Student: Which surface of the TfoX/Sxy family protein from Pseudorhodobacter sp. does this nanobody cover?

The target sequence is MAYNEDALQLLRNDLAALPVVEKKMFGALCFMLHGNMLCGAQPNGALFRTSPDDYATALAIAGASPMCMGKDRQMKGFVECDMDALQDDTQRAAFLSLSLSFVNSLPPK

The starting nanobody is QVQLVETGGGLVQAGGSLRLSCAASGRISSIILWAWFRQAPGTEREFVALIINEDHIRYADSVKGRFVISRDNDKNMAYLQMNSLKSEDTAIYYCGALVIPKGGSYRFRNGKYYWGQGTQVTVSS

Modelled complex:
Amino acid sequence: MAYNEDALQLLRNDLAALPVVEKKMFGALCFMLHGNMLCGAQPNGALFRTSPDDYATALAIAGASPMCMGKDRQMKGFVECDMDALQDDTQRAAFLSLSLSFVNSLPPK
Amino acid sequence: QVQLVETGGGLVQAGGSLRLSCAASGRISSIILWAWFRQAPGTEREFVALIINEDHIRYADSVKGRFVISRDNDKNMAYLQMNSLKSEDTAIYYCGALVIPKGGSYRFRNGKYYWGQGTQVTVSS
């Protein structure tokens, strides 16, 4: 399995009223909003896209970690969220609200 | 539409205390979280403290046990009580907040993140 089914279901339920499209990308099942990646289910949690301006705040939420491309290179604006944090309704809402704040500011693709 | 304003900065002797406030104004339905960051000259902005609610509070290691973050939802305010201040705490302190604006749909979780302009804290030895 390339992604956690519980993580996927939590995100599907949260996003049910939005016109998201699911797409497999980089070993995750991602939710696209108007052509922009919003968030995704990963094997051990979730991935959230944030703006550069609030990335540091997103990383400060418990259970958050940088998304890295190998050799210590961080993918700024992408925050990984572990399953404990994702299963917490309060922390999950904070991550998702940050992602929506950024992605809703982007032009559609 | 939403503004954050920090107050309470100033000059204080090492070992002393200061209480910072951050006030949010504008068309606000609710505030999901508050955070404090700080930046000293020649450094990158660093995390200080974050609060979502009483069960979800986080501090940077450098301030644990000395600083206390709190929030007042009725007043749309956050506070940072800074005790046992050290010269290393000298910085511009910024608040940030993730805000659900009036007329926004909470069901869609349409927050917007705002920063204040900052307030100077100077700790003399």

Tutor: A largely helical patch, including target Thr57, Ala60, Thr90, Ala94 and Leu98, with the acidic Asp54 and Asp88 nearby. Numbering is sequential along each chain, not an antibody scheme. All structures here are computed, and each mutation's effect is inferred from how a model rates the interface, not measured.

Student: In CDR3, binder Leu98 packs on target Ser97 and Leu98, while binder Tyr113 lies against target Asp54 and Thr57, hydrogen bonding to the threonine. What do p.Leu98Met and p.Tyr113Phe do?

Tutor: They are expected to hurt badly. The model cannot place this variant confidently, so there are no contacts to explain why. Phenylalanine lacks the hydroxyl and methionine changes the shape, and either might matter.

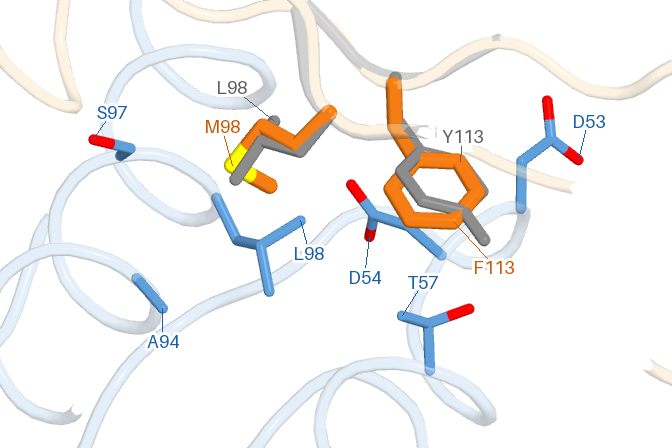
Mutations p.Tyr113Phe and p.Leu98Met are overlaid on the earlier pose near target Asp54, Thr57 and Leu98, with old side chains gray, new ones orange and target residues blue. Dashes in these pictures mark polar contacts in a single prediction; the text goes by what most predictions agree on, which may be fewer bonds.

Student: Suppose that tyrosine changes through p.Tyr113Met, along with p.Asn53Glu in CDR2, where the asparagine grazes target Thr90?

Tutor: This pair is expected to help, and becomes the running best. Binder Met113 keeps the packing on target Asp54 and Thr57 and reaches target Leu98, while binder Glu53 rests on target Thr90. Either addition could explain the gain, and the tyrosine's hydrogen bond appears dispensable.

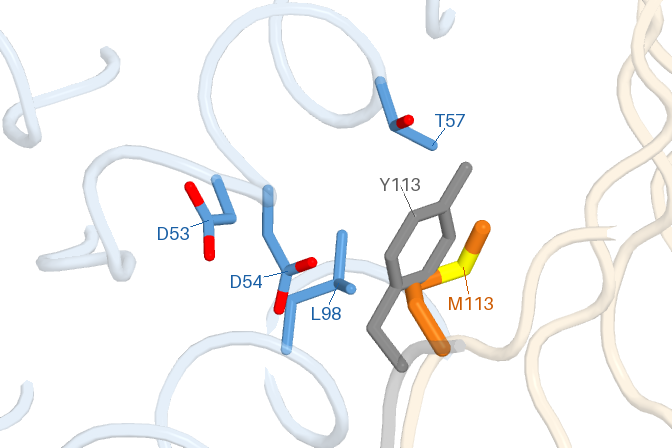
Mutation p.Tyr113Met is shown with target Asp54, Thr57 and Leu98.

Student: Binder Leu33 in CDR1 touches target Thr57 and Ile61, and binder Leu50 in CDR2 touches target Ala60 and Ile61. How about p.Leu33Gln with p.Leu50Met?

Tutor: Expect them to hurt severely. No reliable docking emerges. A polar amide may be unwelcome beside the target's isoleucine, though this variant cannot separate the mutations.

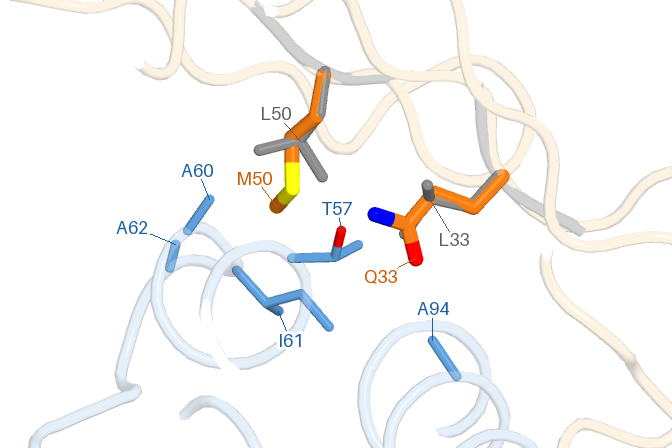
Mutations p.Leu50Met and p.Leu33Gln are overlaid on the earlier pose near target Thr57, Ala60 and Ile61.

Student: What about p.Ile52Lys and p.Gly111Asn? The CDR2 isoleucine sits on target Ile61 and Thr90, and the CDR3 glycine's backbone hydrogen bonds to target Ser101.

Tutor: The combination is expected to hurt. Binder Lys52 shifts to target Gln91, and binder Asn111 bonds to target Ser97 instead. Binder His56 also loses its hydrogen bond to target Asp88. Trading hydrophobic packing for a charged chain may loosen CDR2.

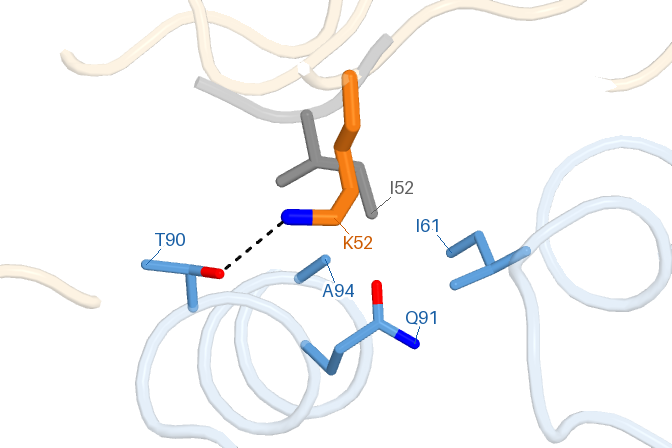
Mutation p.Ile52Lys is shown with target Ile61, Thr90 and Gln91.

Student: Binder Arg58 in CDR2 hydrogen bonds to the backbone of target Leu59 and Ala60, and binder Phe108 in CDR3 contacts target Ala93. How do p.Arg58Asp and p.Phe108Met fare?

Tutor: They are expected to hurt a great deal. The aspartate bonds to the backbone of target Ala62 instead, and the methionine only brushes target Leu18. A negative charge may suit the backbone carbonyls at this helix end poorly, and the missing ring could add to the cost.

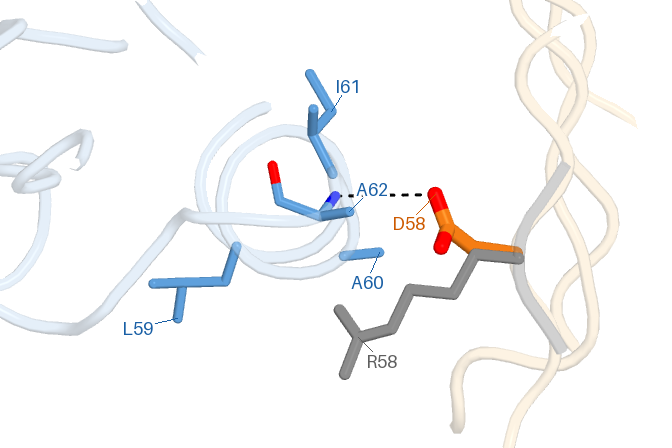
Mutation p.Arg58Asp is shown with target Leu59, Ala60 and Ala62.

Student: And p.Leu98Ile with p.Ile100Asn, both in CDR3? The leucine now packs only on target Leu98, and the isoleucine has no lasting contact.

Tutor: Relative to the running best, they are expected to hurt. Binder Ile98 adds target Ala94 and binder Asn100 makes no stable contact, but binder Arg58 loses its bond to target Leu59. Branching nearer the backbone might shift the fit, though the contacts leave the cause unclear.

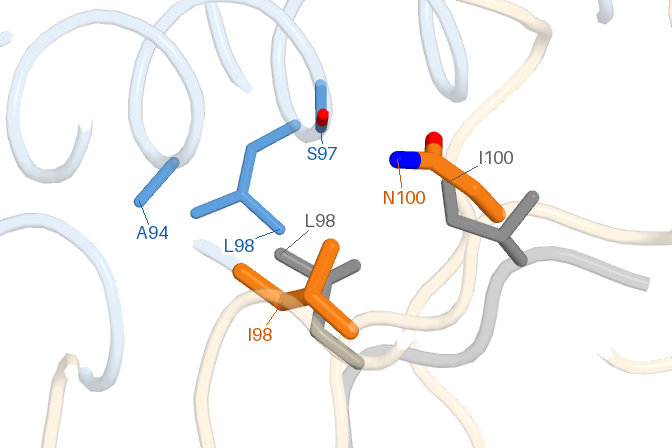
Mutations p.Leu98Ile and p.Ile100Asn are shown with target Ala94, Ser97 and Leu98.

Student: What if that isoleucine changes through p.Ile100Met, with p.Asn110Gly replacing a CDR3 asparagine that skims target Ser97, Leu100 and Asn104?

Tutor: No real change is expected, and the running best stands. The methionine just reaches target Ser97, and the glycine skims much the same surface as before. Neither side chain seems to carry much load.

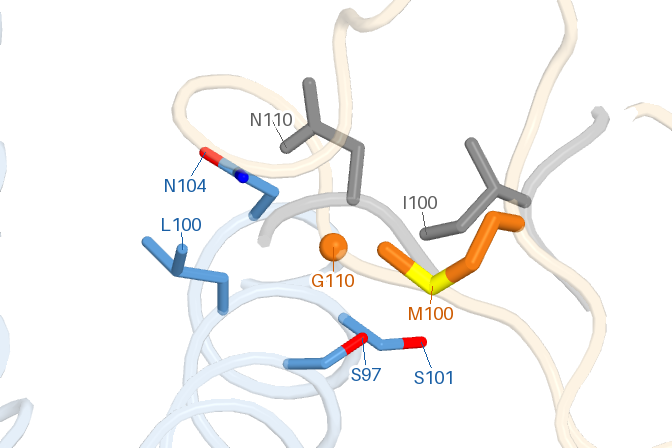
Mutations p.Asn110Gly and p.Ile100Met are shown with target Ser97, Leu100, Ser101 and Asn104.

Student: Binder Arg109 in CDR3 lightly touches target Ser97 and Leu100. What happens with p.Arg109His plus p.Leu98Val, at the leucine against target Leu98?

Tutor: That variant is expected to hurt. The valine retains the leucine's partner, the histidine only grazes target Leu100, and binder Arg58 again loses its bond to target Leu59. The shorter side chains may fill the interface less well.

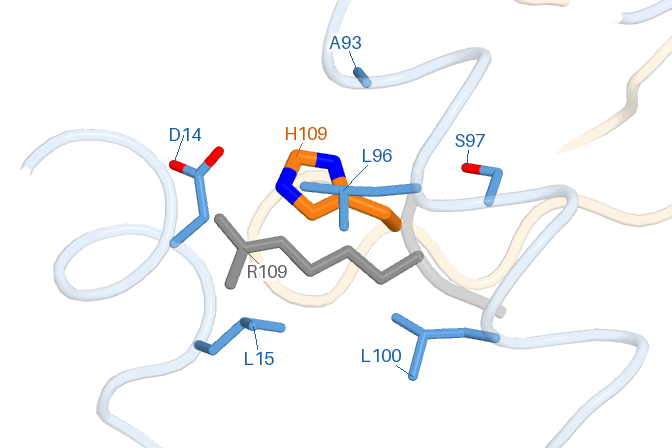
Mutation p.Arg109His is shown with target Ser97 and Leu100.

Student: In CDR2, what about p.Leu50Met and p.Ile52Leu? Both old residues touch target Ile61, with binder Leu50 also on target Ala60 and binder Ile52 on target Thr90.

Tutor: Together they are expected to help, and both carry forward. Binder Met50 spans target Thr57, Ala60 and Ile61, while binder Leu52 covers target Thr90 and Gln91. The flexible methionine plausibly follows this surface better. Its success here also points toward glutamine at binder position 33 as the earlier problem.

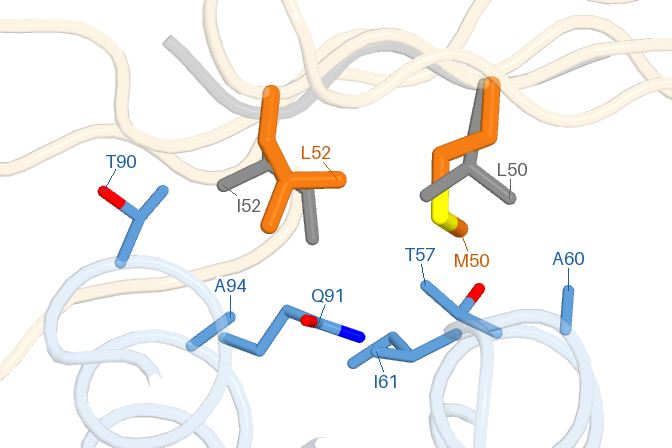
Mutations p.Ile52Leu and p.Leu50Met are shown with target Thr57, Ala60, Ile61, Thr90 and Gln91.

Student: Binder Arg109 now has no persistent contact, and binder Met113 lies on target Asp54, Thr57 and Leu98. What comes of p.Arg109Leu and p.Met113Lys?

Tutor: They are expected to hurt substantially. Yet the lysine forms a salt bridge with target Asp54 and hydrogen bonds to target Asp53 and Thr57, and the leucine meets target Leu18. However, position 113 loses target Leu98, and binder Gly111 loses its bond to target Ser101. The new polar bonds may not repay the cost of burying a charge.

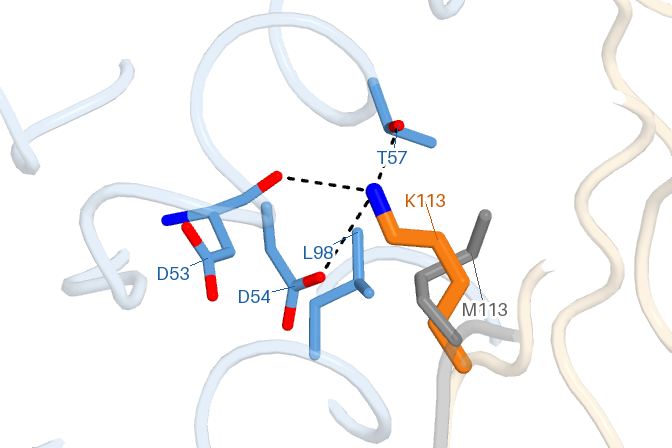
Mutation p.Met113Lys is shown with target Asp53, Asp54, Thr57 and Leu98.

Student: How about p.Leu52Ile with p.Phe108Leu? The leucine covers target Thr90 and Gln91, and the phenylalanine now rests on target Ala17.

Tutor: These are expected to make little difference. Binder Ile52 packs on target Ile61, Thr90 and Ala94, while binder Leu108 has only faint contacts. Position 52 seems to accept either isomer, unless opposing effects cancel.

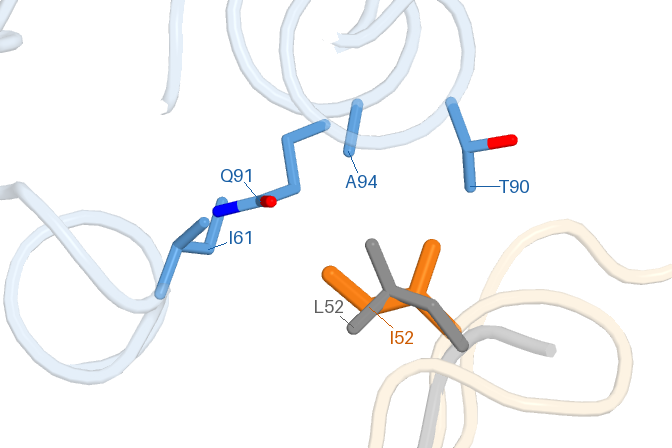
Mutation p.Leu52Ile is shown with target Ile61, Thr90, Gln91 and Ala94.

Student: And p.Arg58Ser with p.Phe108Tyr, replacing the arginine bonded to target Leu59 and Ala60 and the ring on target Ala17?

Tutor: The expected effect is about neutral. The tyrosine stays on target Ala17, and the serine hardly reaches target Ala60 and Ala62. So the arginine's bonds look optional, and their loss alone probably does not explain the earlier setbacks.

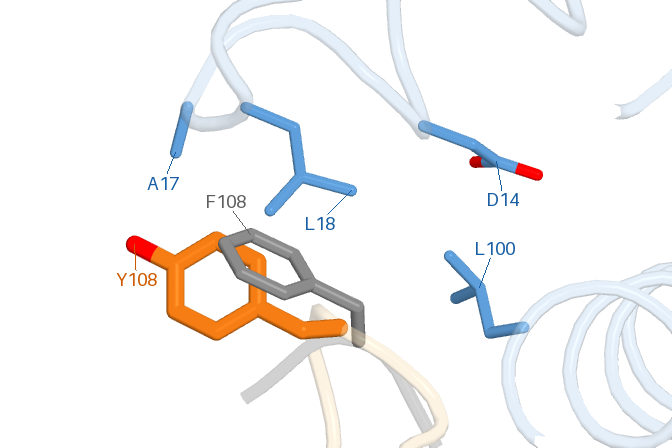
Mutation p.Phe108Tyr is shown with target Asp14, Ala17 and Leu18.

Student: Neither binder Glu54 in CDR2 nor binder Arg109 holds a steady contact. What do p.Glu54Asn and p.Arg109Trp bring?

Tutor: They are expected to help, giving a new running best. The tryptophan packs on target Asp14, Ala93, Leu96 and Leu100 and hydrogen bonds to the backbone of target Asp14. The asparagine bonds to target Asp88 and touches target Thr90. A broad ring probably suits that hydrophobic patch, and a neutral amide suits the acid, but the credit cannot be divided.

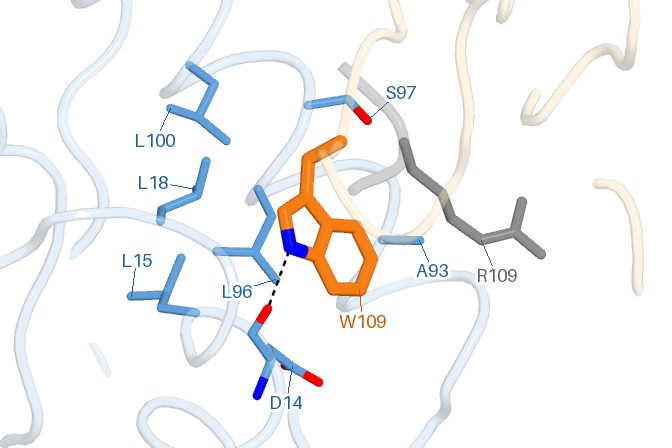
Mutation p.Arg109Trp is shown with target Asp14, Ala93, Leu96 and Leu100.

Student: What if that asparagine beside target Asp88 changes through p.Asn54Asp, with p.Gly111Leu at the glycine now grazing target Ser97 and Ser101?

Tutor: Both together are expected to hurt heavily. The aspartate puts a negative charge next to target Asp88, likely replacing a hydrogen bond with repulsion. The leucine packs on target Ser97, but its bulk may displace CDR3, since binder Trp109 loses hold of target Asp14.

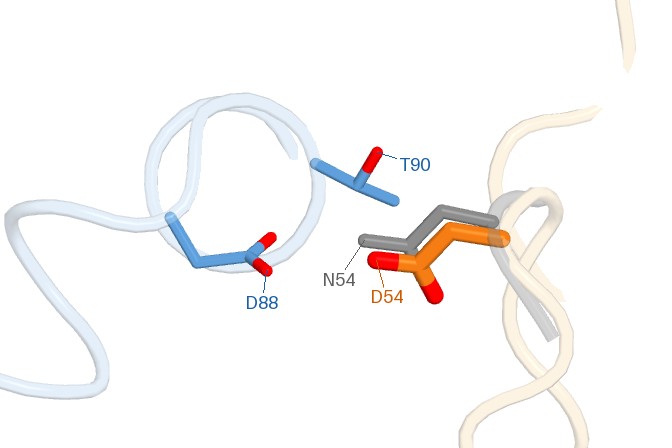
Mutation p.Asn54Asp is shown with target Asp88 and Thr90.

Student: Binder Leu98 now touches target Ala94, Ser97 and Leu98, and binder Arg107 in CDR3 touches target Ala17. What about p.Leu98Val and p.Arg107Lys?

Tutor: They too are expected to hurt. The lysine keeps target Ala17, but the valine retains only target Leu98, which binder Met113 no longer reaches. Valine is probably too short here.

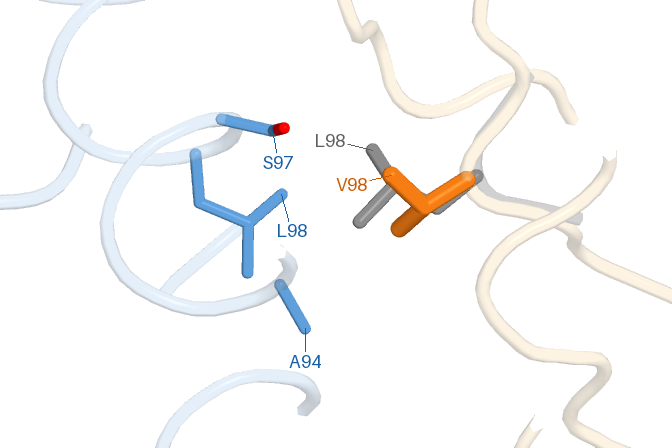
Mutation p.Leu98Val is shown with target Ala94, Ser97 and Leu98.

Student: And p.Leu98Phe at that same leucine, with p.Leu33Gly removing the side chain on target Ile61?

Tutor: That pairing is expected to hurt sharply. The glycine makes no stable contact. The phenylalanine packs on target Thr57, Ala94 and Leu98, while binder Tyr106 and Arg107 lose target Ala93 and Ala17, respectively. A gap beside a bulkier ring may disturb the fit.

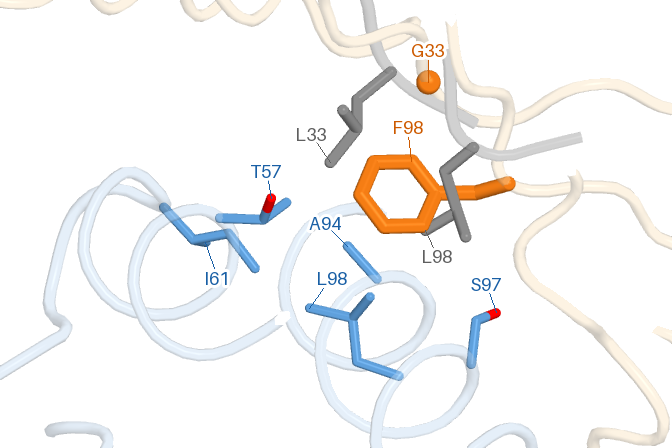
Mutations p.Leu98Phe and p.Leu33Gly are shown with target Thr57, Ile61, Ala94 and Leu98.

Student: Which design comes out best overall?

Tutor: The one carrying p.Leu50Met, p.Ile52Leu, p.Asn53Glu, p.Glu54Asn, p.Arg109Trp and p.Tyr113Met. Its interface is confidently predicted and rates far above the start.

Its sequence is QVQLVETGGGLVQAGGSLRLSCAASGRISSIILWAWFRQAPGTEREFVAMILENDHIRYADSVKGRFVISRDNDKNMAYLQMNSLKSEDTAIYYCGALVIPKGGSYRFWNGKMYWGQGTQVTVSS

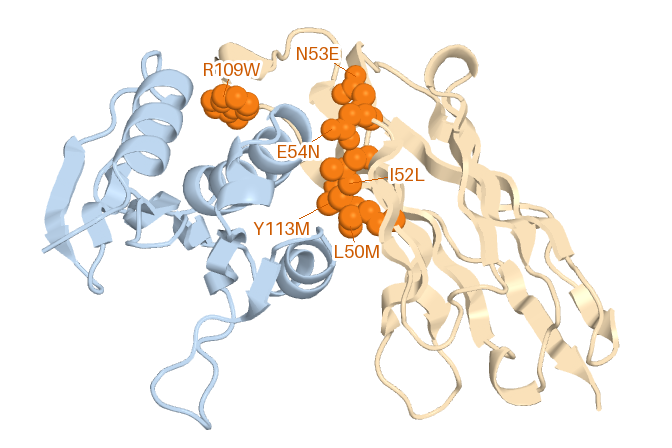
The whole final complex shows the target in pale blue and the binder in pale orange, with side chains that differ from the start as orange spheres.

Student: So what does this target want from a binder?

Tutor: The predictions favor hydrophobic packing with a few well-placed polar bonds. In the binder, that means Leu33 and Met50 over target Ile61, leucine or isoleucine at 52 on target Thr90, and Leu98 and Met113 against target Leu98. They also favor binder Trp109 on target Ala93, Leu96 and Leu100, and neutral binder Asn54 beside target Asp88. Binder positions 100 and 110 look more forgiving.

They disfavor acids at binder positions 54 and 58, lysine at 52 or 113, glutamine or glycine at 33, and replacing binder Leu98 or Gly111. Every variant pairs two mutations, so each of these preferences remains an inference.